Biochemist: This site on ribosome hibernation promoting factor, from Alphaproteobacteria, poses a mixed chemical problem. A loop presents a phenylalanine between two glycines, with acidic and basic residues around it, so an antibody Fv has to deal with a greasy ring, bare backbone and both kinds of charge.

The target sequence is: MEVTMAFRVSGRNLEVGEAMQERITERVRGATTKYFDGGFSGHATIGKDGFGYLTECVVHLDSGVTLEAEGMSADAYDSADKAADNIEKRLRRYKRKRTDHRDGRDKRTVS

The starting Fv is: VH: QITLKESGPTLVKPTQTLTLTCTFSGFSFEQDDVGLSWIRQPPGKALEWLASINDKDRKRYNPSLKSRLTVTKDTSKNQVVLTMTNMDPVDTATYYCARIDLGKFDYWGQGTLVTVSS VL: DIQMTQSPSSLSTSVGDRVTITCRASQDISNGLAWYQQKPGKAPKLLIYDADKLESGVASRFSGSGSGTDFTFTISSLQPEDVATYFCQQHSGYPLTFGQGTKLEIK

The two are predicted to dock like this:
């Protein structure tokens, strides 16, 4: 099964250069392939918001799970690194939960 | 041409709620990707950041005061309002509003001294 | 919280002298540091941002340097109008925090 990987990086009132786009994309791709063996899609958005540079990442795993994280810093590259680090933390948590195994566990549904 | 001006009471009794308004001109949150902040300075002491609000209505509060602070904005009136509950004499300070851009404060109001006393 | 420690707390020097004020952060703030001037009874004025960038309209005798945890503010040749309190502010993390200030006097 071939799954299309599409990850877009854009700016909010800000032009994002190729170096930044590659940095975020490679960090997210590396983290996703490390912890998930299916395809993914998503996007990242970088902009100023008065408080600092804010990078927001959204990753859609082809399992149907969506992961979101952000990073903020006075430096745009650092904000992107922080967002990618936080995405990686969520991917690690996702993998741990999928590999957790318990016999006889009772299941409940809550709305 | 950028101006900010604080308005509100200068004397507040202990336990009362303080409401301060900052009226600004010469910039817009959306067009300039900036926000507005409240900072206070007790007499002879260091500045203390209180709260900030940006163009997307995101809000940041000083965690040590978070339960007492509310910041809101009305962009149609060019105003930002700070509400601080349960005032105490230790809250006596000059209160400033300032424009925040990438976490730094490039334009400030003149400040308003708020005294909390019986 | 990121604590900012300034040194010295006060300084008295002569017109024409070089002035140096330091600021230390309790953790790495990269270049996320600003310097302000505050004259008695007035609001602060932004002088330096991003550690070493001069705000528009600010005299070139003011400068900043440093990265990480140790930062320096310099007045290359002190002028009479520079009598004020100077303080640093980190803009790398929240809550935003200020140094306690350095009171600068002439003679």
């Amino acid at each position: 099964m071939e799954v299309t990987m599409a990850f877009r990086v854009s700016g909010r009132n800000l032009e994002v250069g190729e170096a930044m786009q590659e940095r975020i994309t490679e960090r997210v791709r590396g983290a996703t392939t490390k912890y998930f063996d299916g395809g993914f899609s998503g996007h990242a958005t970088i902009g100023k918001d008065g408080f600092g540079y804010l990078t927001e990442c959204v990753v859609h795993l082809d399992s149907g799970v969506t992961l979101e994280a952000e990073g903020m810093s006075a430096d745009a590259y650092d904000s992107a690194d922080k967002a990618a680090d936080n995405i990686e933390k969520r991917l690690r948590r996702y993998k741990r939960k999928r590999t957790d195994h318990r016999d006889g566990r009772d299941k409940r549904t809550v709305s | 041409q950028i101006t900010l001006k604080e308005s509100g009471p200068t004397l507040v009794k202990p336990t009362q709620t303080l409401t301060l308004t900052c009226t600004f001109s010469g910039f817009s949150f959306e067009q300039d990707d900036v926000g507005l902040s409240w900072i206070r300075q007790p007499p002879g002491k260091a500045l203390e950041w209180l709260a900030s609000i940006n163009d997307k209505d995101r809000k940041r509060y000083n965690p040590s005061l978070k339960s007492r602070l509310t910041v809101t904005k009305d962009t149609s009136k060019n105003q930002v309002v700070l509400t601080m509950t349960n005032m105490d004499p230790v809250d006596t300070a000059t209160y400033y509003c300032a424009r925040i851009d990438l976490g730094k404060f490039d334009y400030w109001g003149q400040g308003t001294l708020v005294t909390v006393s019986s | 919280d990121i604590q900012m420690t300034q040194s010295p707390s006060s300084l008295s020097t002569s017109v024409g002298d070089r002035v140096t004020i330091t600021c230390r952060a309790s953790q790495d703030i990269s270049n996320g540091l600003a310097w302000y001037q505050q004259k008695p009874g007035k609001a602060p004025k932004l002088l330096i941002y991003d550690a070493d960038k001069l705000e528009s309209g600010v005299a070139s005798r003011f400068s900043g340097s440093g990265s990480g945890t140790d930062f320096t503010f310099t007045i290359s040749s002190l002028q009479p109008e520079d009598v004020a309190t100077y303080f640093c502010q980190q803009h790398s993390g929240y809550p935003l925090t200020f140094g306690q200030g350095t009171k600068l006097e002439i003679k």

What is our evidence?

Structural biologist: Structures and outcomes alike are computed rather than measured, with each effect coming from a comparison of predicted interfaces. Every trial is judged against the parent, meaning the best design so far. Numbering runs sequentially along each chain, without an antibody numbering scheme.

Biochemist: Imagine a version that differs from the start only by heavy p.Asn54Asp, in CDR-H2. How does its affinity compare?

Structural biologist: It is predicted to be lower, so the parent stays. Heavy Asn54 hydrogen-bonds to the backbone of target Asp49 and rests against target Phe51. The variant has no reliable pose, but aspartate cannot donate that hydrogen bond, and its charge probably clashes with target Asp49.

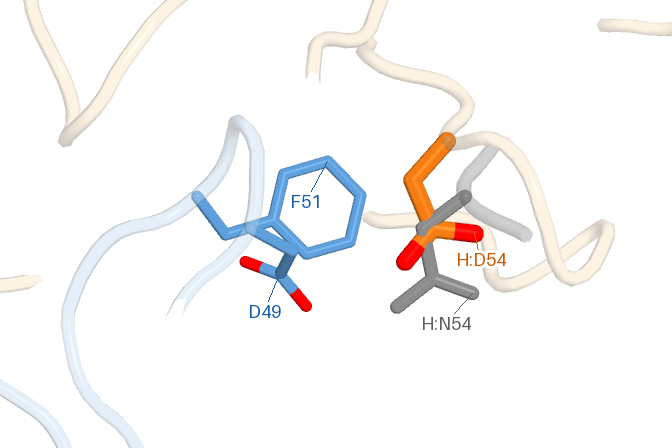
Heavy p.Asn54Asp is shown near target Asp49 and Phe51, with the old side chain gray, the new one orange and target residues blue. Each close-up shows one of several predicted models, with close polar atoms joined by dashes; a bond that most other predictions lack is treated as absent in the text.

Biochemist: Does heavy p.Leu102Ala, in CDR-H3, hurt or help?

Structural biologist: It hurts predicted binding. The leucine lies against target Lys48, Gly52 and Tyr53, while its backbone hydrogen-bonds to that of target Gly50. The alanine variant cannot be placed with confidence; presumably a methyl group covers too little of that surface. Leucine stays.

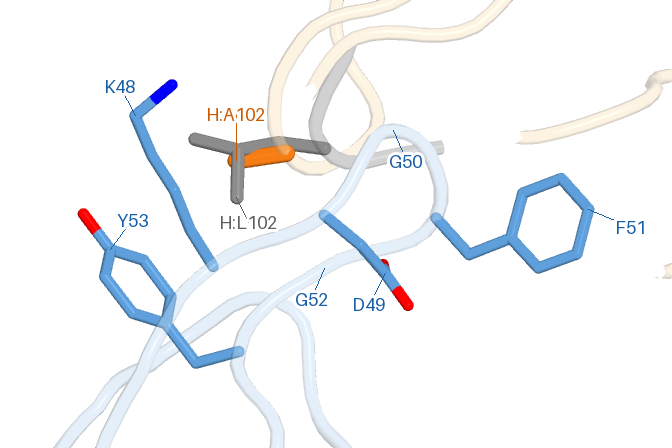
Heavy p.Leu102Ala is shown with the target stretch from Lys48 to Tyr53.

Biochemist: How does predicted affinity change with heavy p.Ile53Met, in CDR-H2?

Structural biologist: It holds steady, and the swap is not kept. Either residue only grazes target Phe51. Neighboring heavy Asn54 gains a hydrogen bond to target Asp49, without evident benefit.

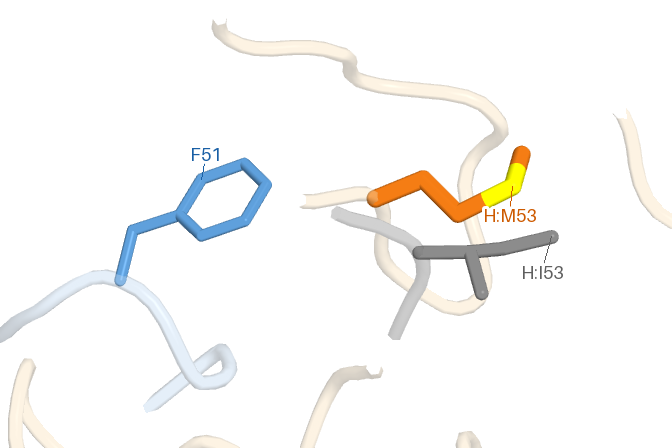
Heavy p.Ile53Met is shown beside target Phe51.

Biochemist: Suppose the only difference is a charge reversal in that loop, heavy p.Arg58Glu.

Structural biologist: Modelled affinity is lower than the parent's, so arginine remains. It forms a salt bridge with target Glu70. The variant's pose is uncertain, but glutamate would likely turn that attraction into repulsion.

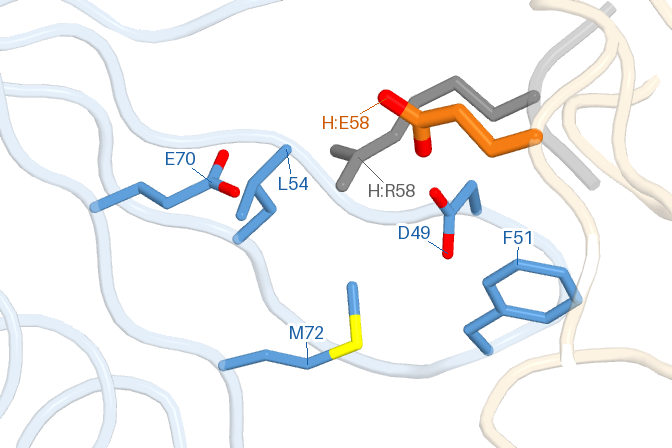
Heavy p.Arg58Glu is shown with target Phe51, Leu54, Glu70 and Met72.

Biochemist: Is light p.Tyr94Trp, in CDR-L3, a help or a hindrance?

Structural biologist: A help to predicted binding, and this becomes the parent. Tyrosine hydrogen-bonds to the backbone of target Phe51 and touches both that residue and target Met72. Tryptophan keeps only the packing against Phe51. Its broader ring may fit the phenylalanine better, though the contacts alone don't explain the gain.

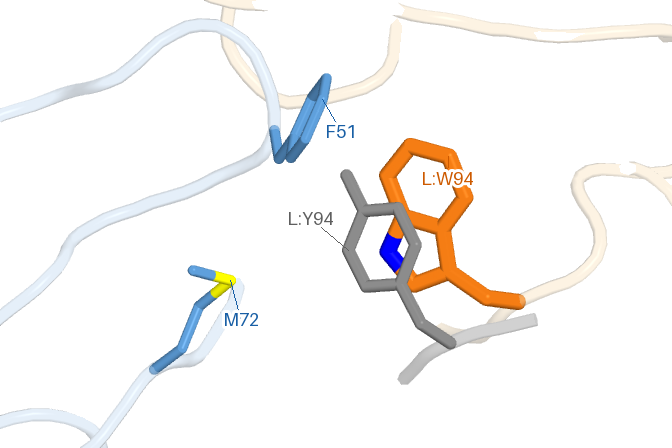
Light p.Tyr94Trp is shown with target Phe51 and Met72.

Biochemist: On that parent, what does heavy p.Lys56Arg in CDR-H2 do?

Structural biologist: Predicted affinity is roughly unchanged, so lysine stays. Both residues lean on target Leu54 and sit near the like charge of target Arg12. Arginine adds a salt bridge to target Glu56, but the nearby positive charge may limit its worth.

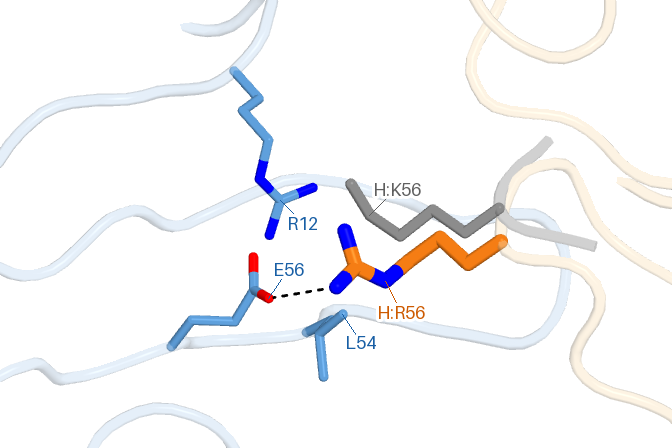
Heavy p.Lys56Arg is shown among target Arg12, Leu54 and Glu56.

Biochemist: Picture the parent with just heavy p.Asn54His. How does it compare?

Structural biologist: Its computed affinity is far lower, and it is set aside. In this parent, heavy Asn54 hydrogen-bonds to both backbone and side chain of target Asp49, nestling against it and target Phe51. No dependable pose emerges for histidine. It can donate hydrogen bonds, but its ring probably cannot match the small amide's geometry.

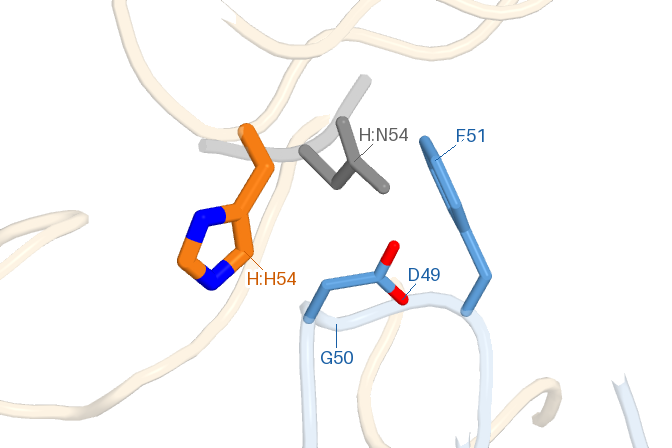
Heavy p.Asn54His is shown with target Asp49, Gly50 and Phe51.

Biochemist: Does heavy p.Asp33Arg, in CDR-H1, help or hurt?

Structural biologist: It is predicted to hurt, and is dropped. The aspartate hydrogen-bonds to target Asn13 and contacts both it and target Lys48. Arginine retains only the main-chain hydrogen bond with target Gly50, and heavy Asn54 loses its bond to the backbone of target Asp49. A long cation may be awkward so near target Arg12 and Lys48.

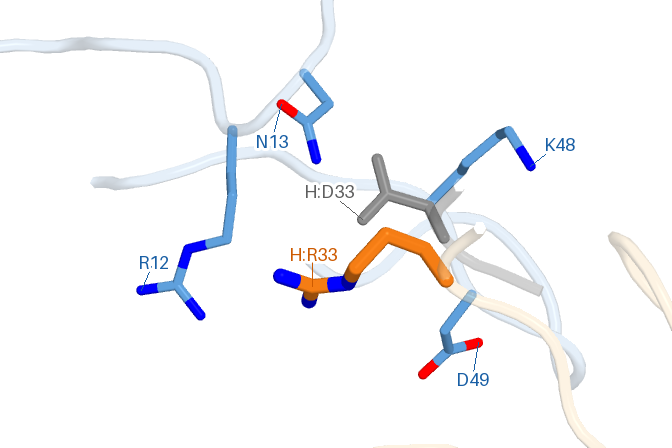
Heavy p.Asp33Arg is shown with target Arg12, Asn13, Lys48 and Asp49.

Biochemist: What happens to predicted affinity with heavy p.Asp33Gly?

Structural biologist: It rises sharply, giving a new parent. Glycine also gives up the contacts with target Asn13 and Lys48 and keeps the backbone bond to target Gly50. Those side-chain contacts therefore look dispensable. No new contact accounts for the gain; I infer that glycine relieves crowding or lets the backbone settle more comfortably.

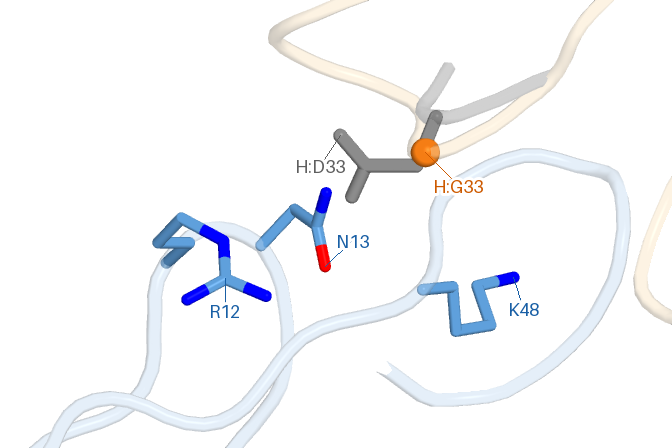
Heavy p.Asp33Gly is shown with target Arg12, Asn13 and Lys48.

Biochemist: Take that design and add only light p.Gly32Tyr, in CDR-L1. Where does it stand?

Structural biologist: Its expected affinity is higher, and the swap is carried forward. Glycine makes no consistent contact here, whereas tyrosine reaches target Ala74 and Asp75 and hydrogen-bonds to the latter. A ring tipped with a hydroxyl seems well suited to a small nonpolar residue beside a carboxylate.

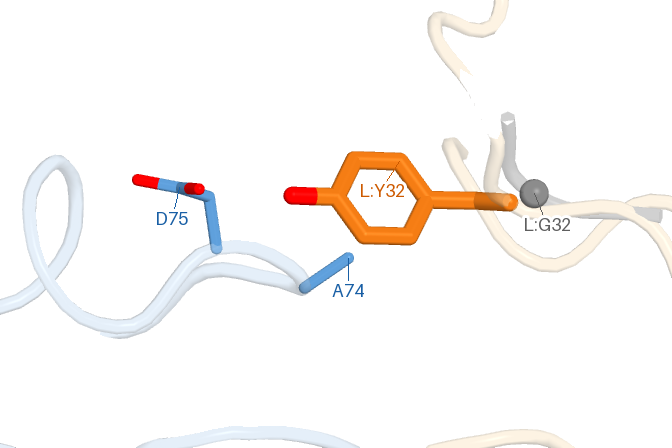
Light p.Gly32Tyr is shown with target Ala74 and Asp75.

Biochemist: Is heavy p.Gly35Ser, in CDR-H1, good or bad for binding?

Structural biologist: Very bad, by prediction, so glycine stays. Glycine just brushes target Gly50. Serine hydrogen-bonds to the backbone of target Asp49, but heavy Asn54 loses its own bond there. Heavy Lys56 also leaves target Leu54, while heavy Arg58 moves against that leucine and heavy Arg60 against target Met72. Even a small side chain appears to disturb the fit of CDR-H2.

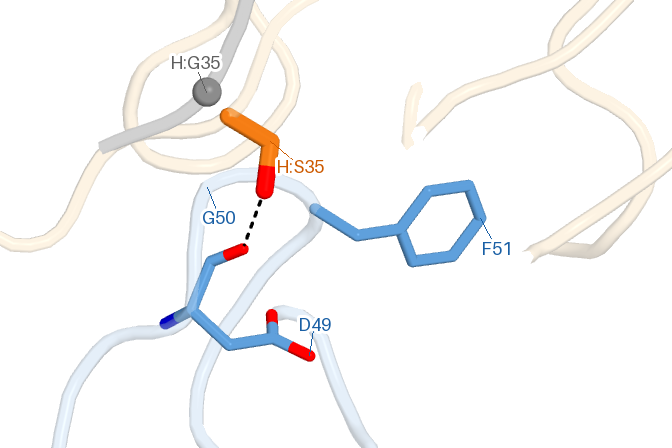
Heavy p.Gly35Ser is shown with target Asp49, Gly50 and Phe51.

Biochemist: Describe the effect of heavy p.Val34Arg, next door.

Structural biologist: Predicted affinity falls steeply, and valine is retained. Both residues scarcely reach target Asp49 and Gly50, although the swap costs heavy Lys56 its contact with target Leu54. That hardly explains so large a drop. Valine may support the shape of its own loop.

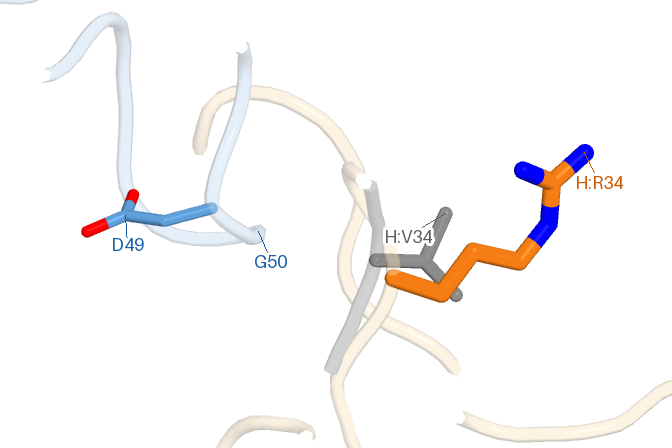
Heavy p.Val34Arg is shown near target Asp49 and Gly50.

Biochemist: How would a version carrying heavy p.Gly35Ile compare with the parent?

Structural biologist: It has far lower predicted affinity and is discarded. Where glycine lightly touches target Gly50, isoleucine yields no trustworthy arrangement. Since polar serine and nonpolar isoleucine both fare badly, lack of room is the likely cause.

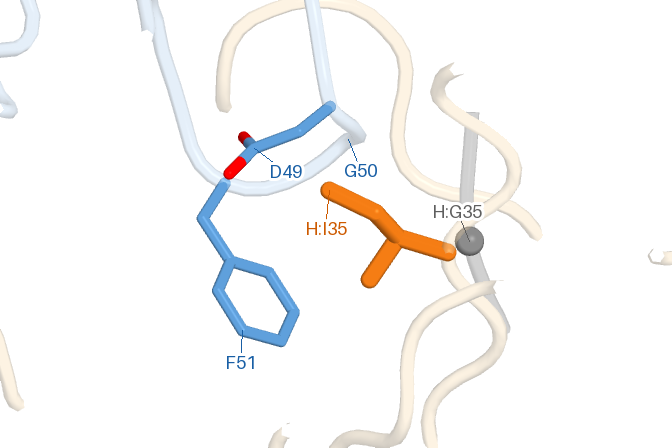
Heavy p.Gly35Ile is laid onto the parent's pose, with target Asp49, Gly50 and Phe51.

Biochemist: Does heavy p.Gly103His, in CDR-H3, hurt or help?

Structural biologist: It hurts modelled binding greatly, so the parent stands. Histidine keeps glycine's backbone bond with target Gly50, and adds packing against target Phe51 and a hydrogen bond to its backbone. Heavy Arg58 gains contact with that phenylalanine, and heavy Ile100 shifts onto it from target Gly50. The added contacts don't explain the loss; perhaps the bulk strains the fit around the loop.

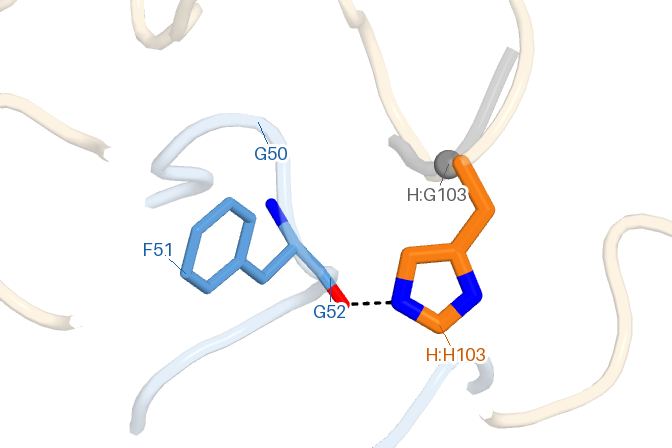
Heavy p.Gly103His is shown with target Gly50, Phe51 and Gly52.

Biochemist: How does predicted affinity respond to heavy p.Asn54Leu?

Structural biologist: It falls a long way, and asparagine stays. Leucine is similar in size but cannot make the amide's hydrogen bonds to target Asp49, and its binding mode is unresolved. Together with aspartate and histidine, this suggests the position needs a compact, neutral hydrogen-bond donor.

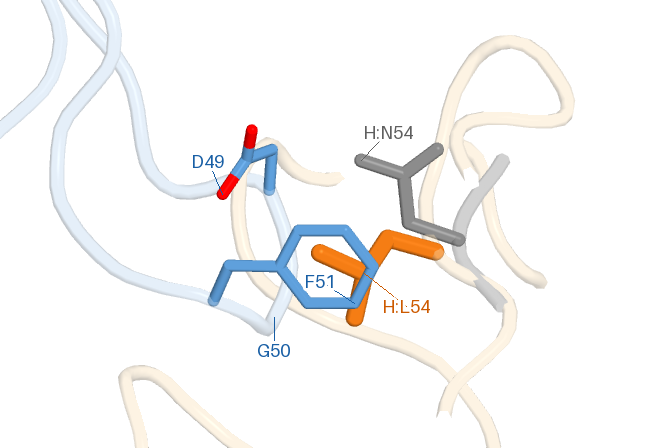
Heavy p.Asn54Leu is laid onto the parent's pose, with target Asp49, Gly50 and Phe51.

Biochemist: Imagine heavy p.Asp101Gly, in CDR-H3, as the sole change. How does that compare?

Structural biologist: Computed affinity is lower, so aspartate is kept. It forms a salt bridge with target Lys48, while glycine merely skims target Gly50. Heavy Arg58 picks up contact with target Leu54, apparently too little to replace the charge pair.

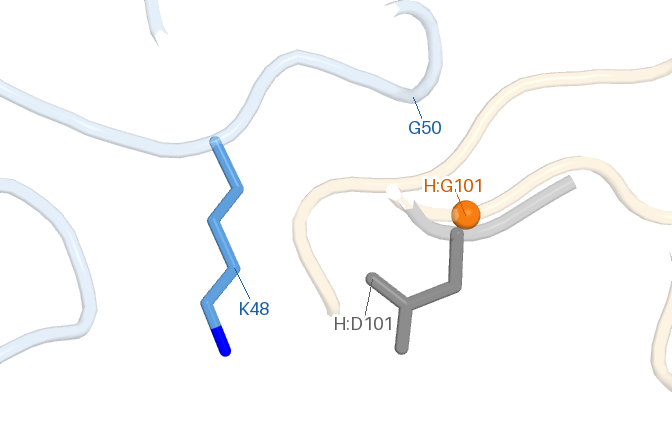
Heavy p.Asp101Gly is shown with target Lys48 and Gly50.

Biochemist: Does binding gain or suffer from heavy p.Leu102Lys?

Structural biologist: It is predicted to suffer badly, and leucine remains. The variant has no convincing pose, but lysine would bring a positive charge to where leucine meets target Lys48, Gly52 and Tyr53. With the alanine result, that points to a need for nonpolar bulk.

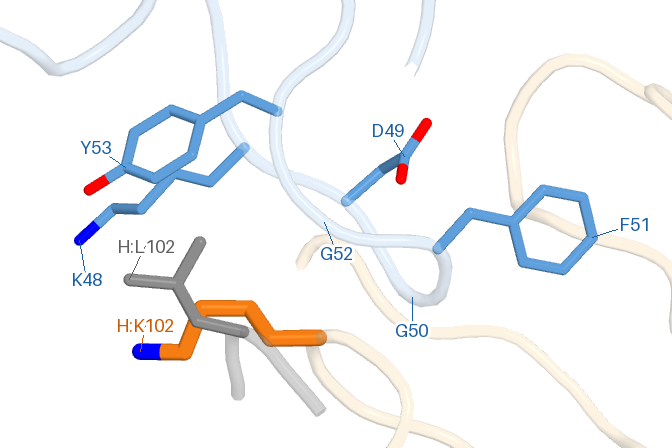
Heavy p.Leu102Lys is shown with the target stretch from Lys48 to Tyr53.

Biochemist: What does heavy p.Arg60Lys, in CDR-H2, do to predicted affinity?

Structural biologist: It stays about level, and the parent is unchanged. Both side chains lie against target Phe51, so either long, basic residue seems adequate.

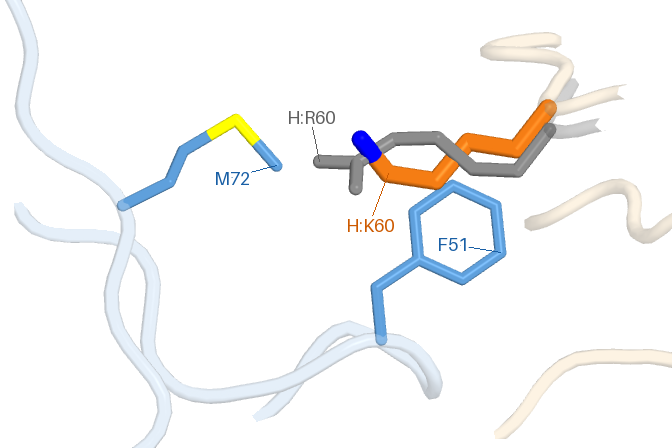
Heavy p.Arg60Lys is shown with target Phe51 and Met72.

Biochemist: Which design comes out best overall?

Structural biologist: The one combining heavy p.Asp33Gly with light p.Gly32Tyr/p.Tyr94Trp. It is predicted to bind far better than the start, and its interface is modelled with confidence.

Its sequence is: VH: QITLKESGPTLVKPTQTLTLTCTFSGFSFEQDGVGLSWIRQPPGKALEWLASINDKDRKRYNPSLKSRLTVTKDTSKNQVVLTMTNMDPVDTATYYCARIDLGKFDYWGQGTLVTVSS VL: DIQMTQSPSSLSTSVGDRVTITCRASQDISNYLAWYQQKPGKAPKLLIYDADKLESGVASRFSGSGSGTDFTFTISSLQPEDVATYFCQQHSGWPLTFGQGTKLEIK

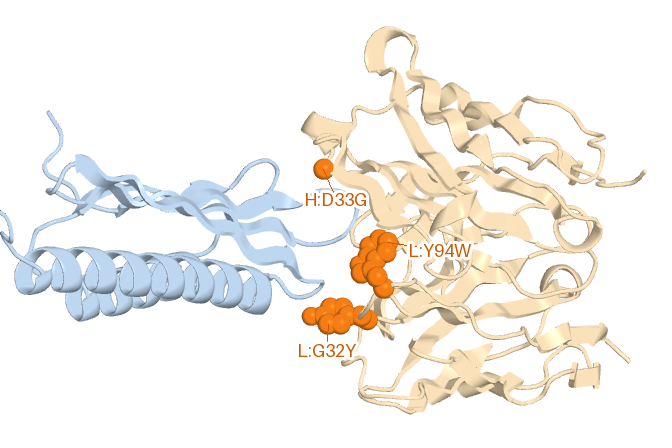
The whole final complex is shown with the target pale blue, the binder pale orange and the side chains that differ from the start as orange spheres.

Biochemist: So what does this target want from a binder?

Structural biologist: The predictions favor a close backbone fit around target Gly50, which hydrogen-bonds to the main chain of heavy Gly33, Leu102 and Gly103. Among the residues tried, they prefer glycine at heavy 33, 35 and 103, nonpolar leucine at heavy 102, and asparagine at heavy 54 to engage target Asp49. Target Phe51 is surrounded by heavy Ser52, Asn54 and Arg60, with a broad aromatic ring favored at light 94.

Farther out, they favor tyrosine at light 32 against target Ala74 and Asp75, and complementary charges: heavy Asp101 for target Lys48, and heavy Arg58 for target Glu70. Lysine and arginine serve about equally at heavy 56 and 60, as do isoleucine and methionine at heavy 53.

They argue against breaking those charge pairs, replacing heavy Asn54, shrinking or charging heavy Leu102, or putting arginine in place of heavy Val34. They also disfavor side chains at the three heavy-chain glycines by the target loop, even ones that add a hydrogen bond.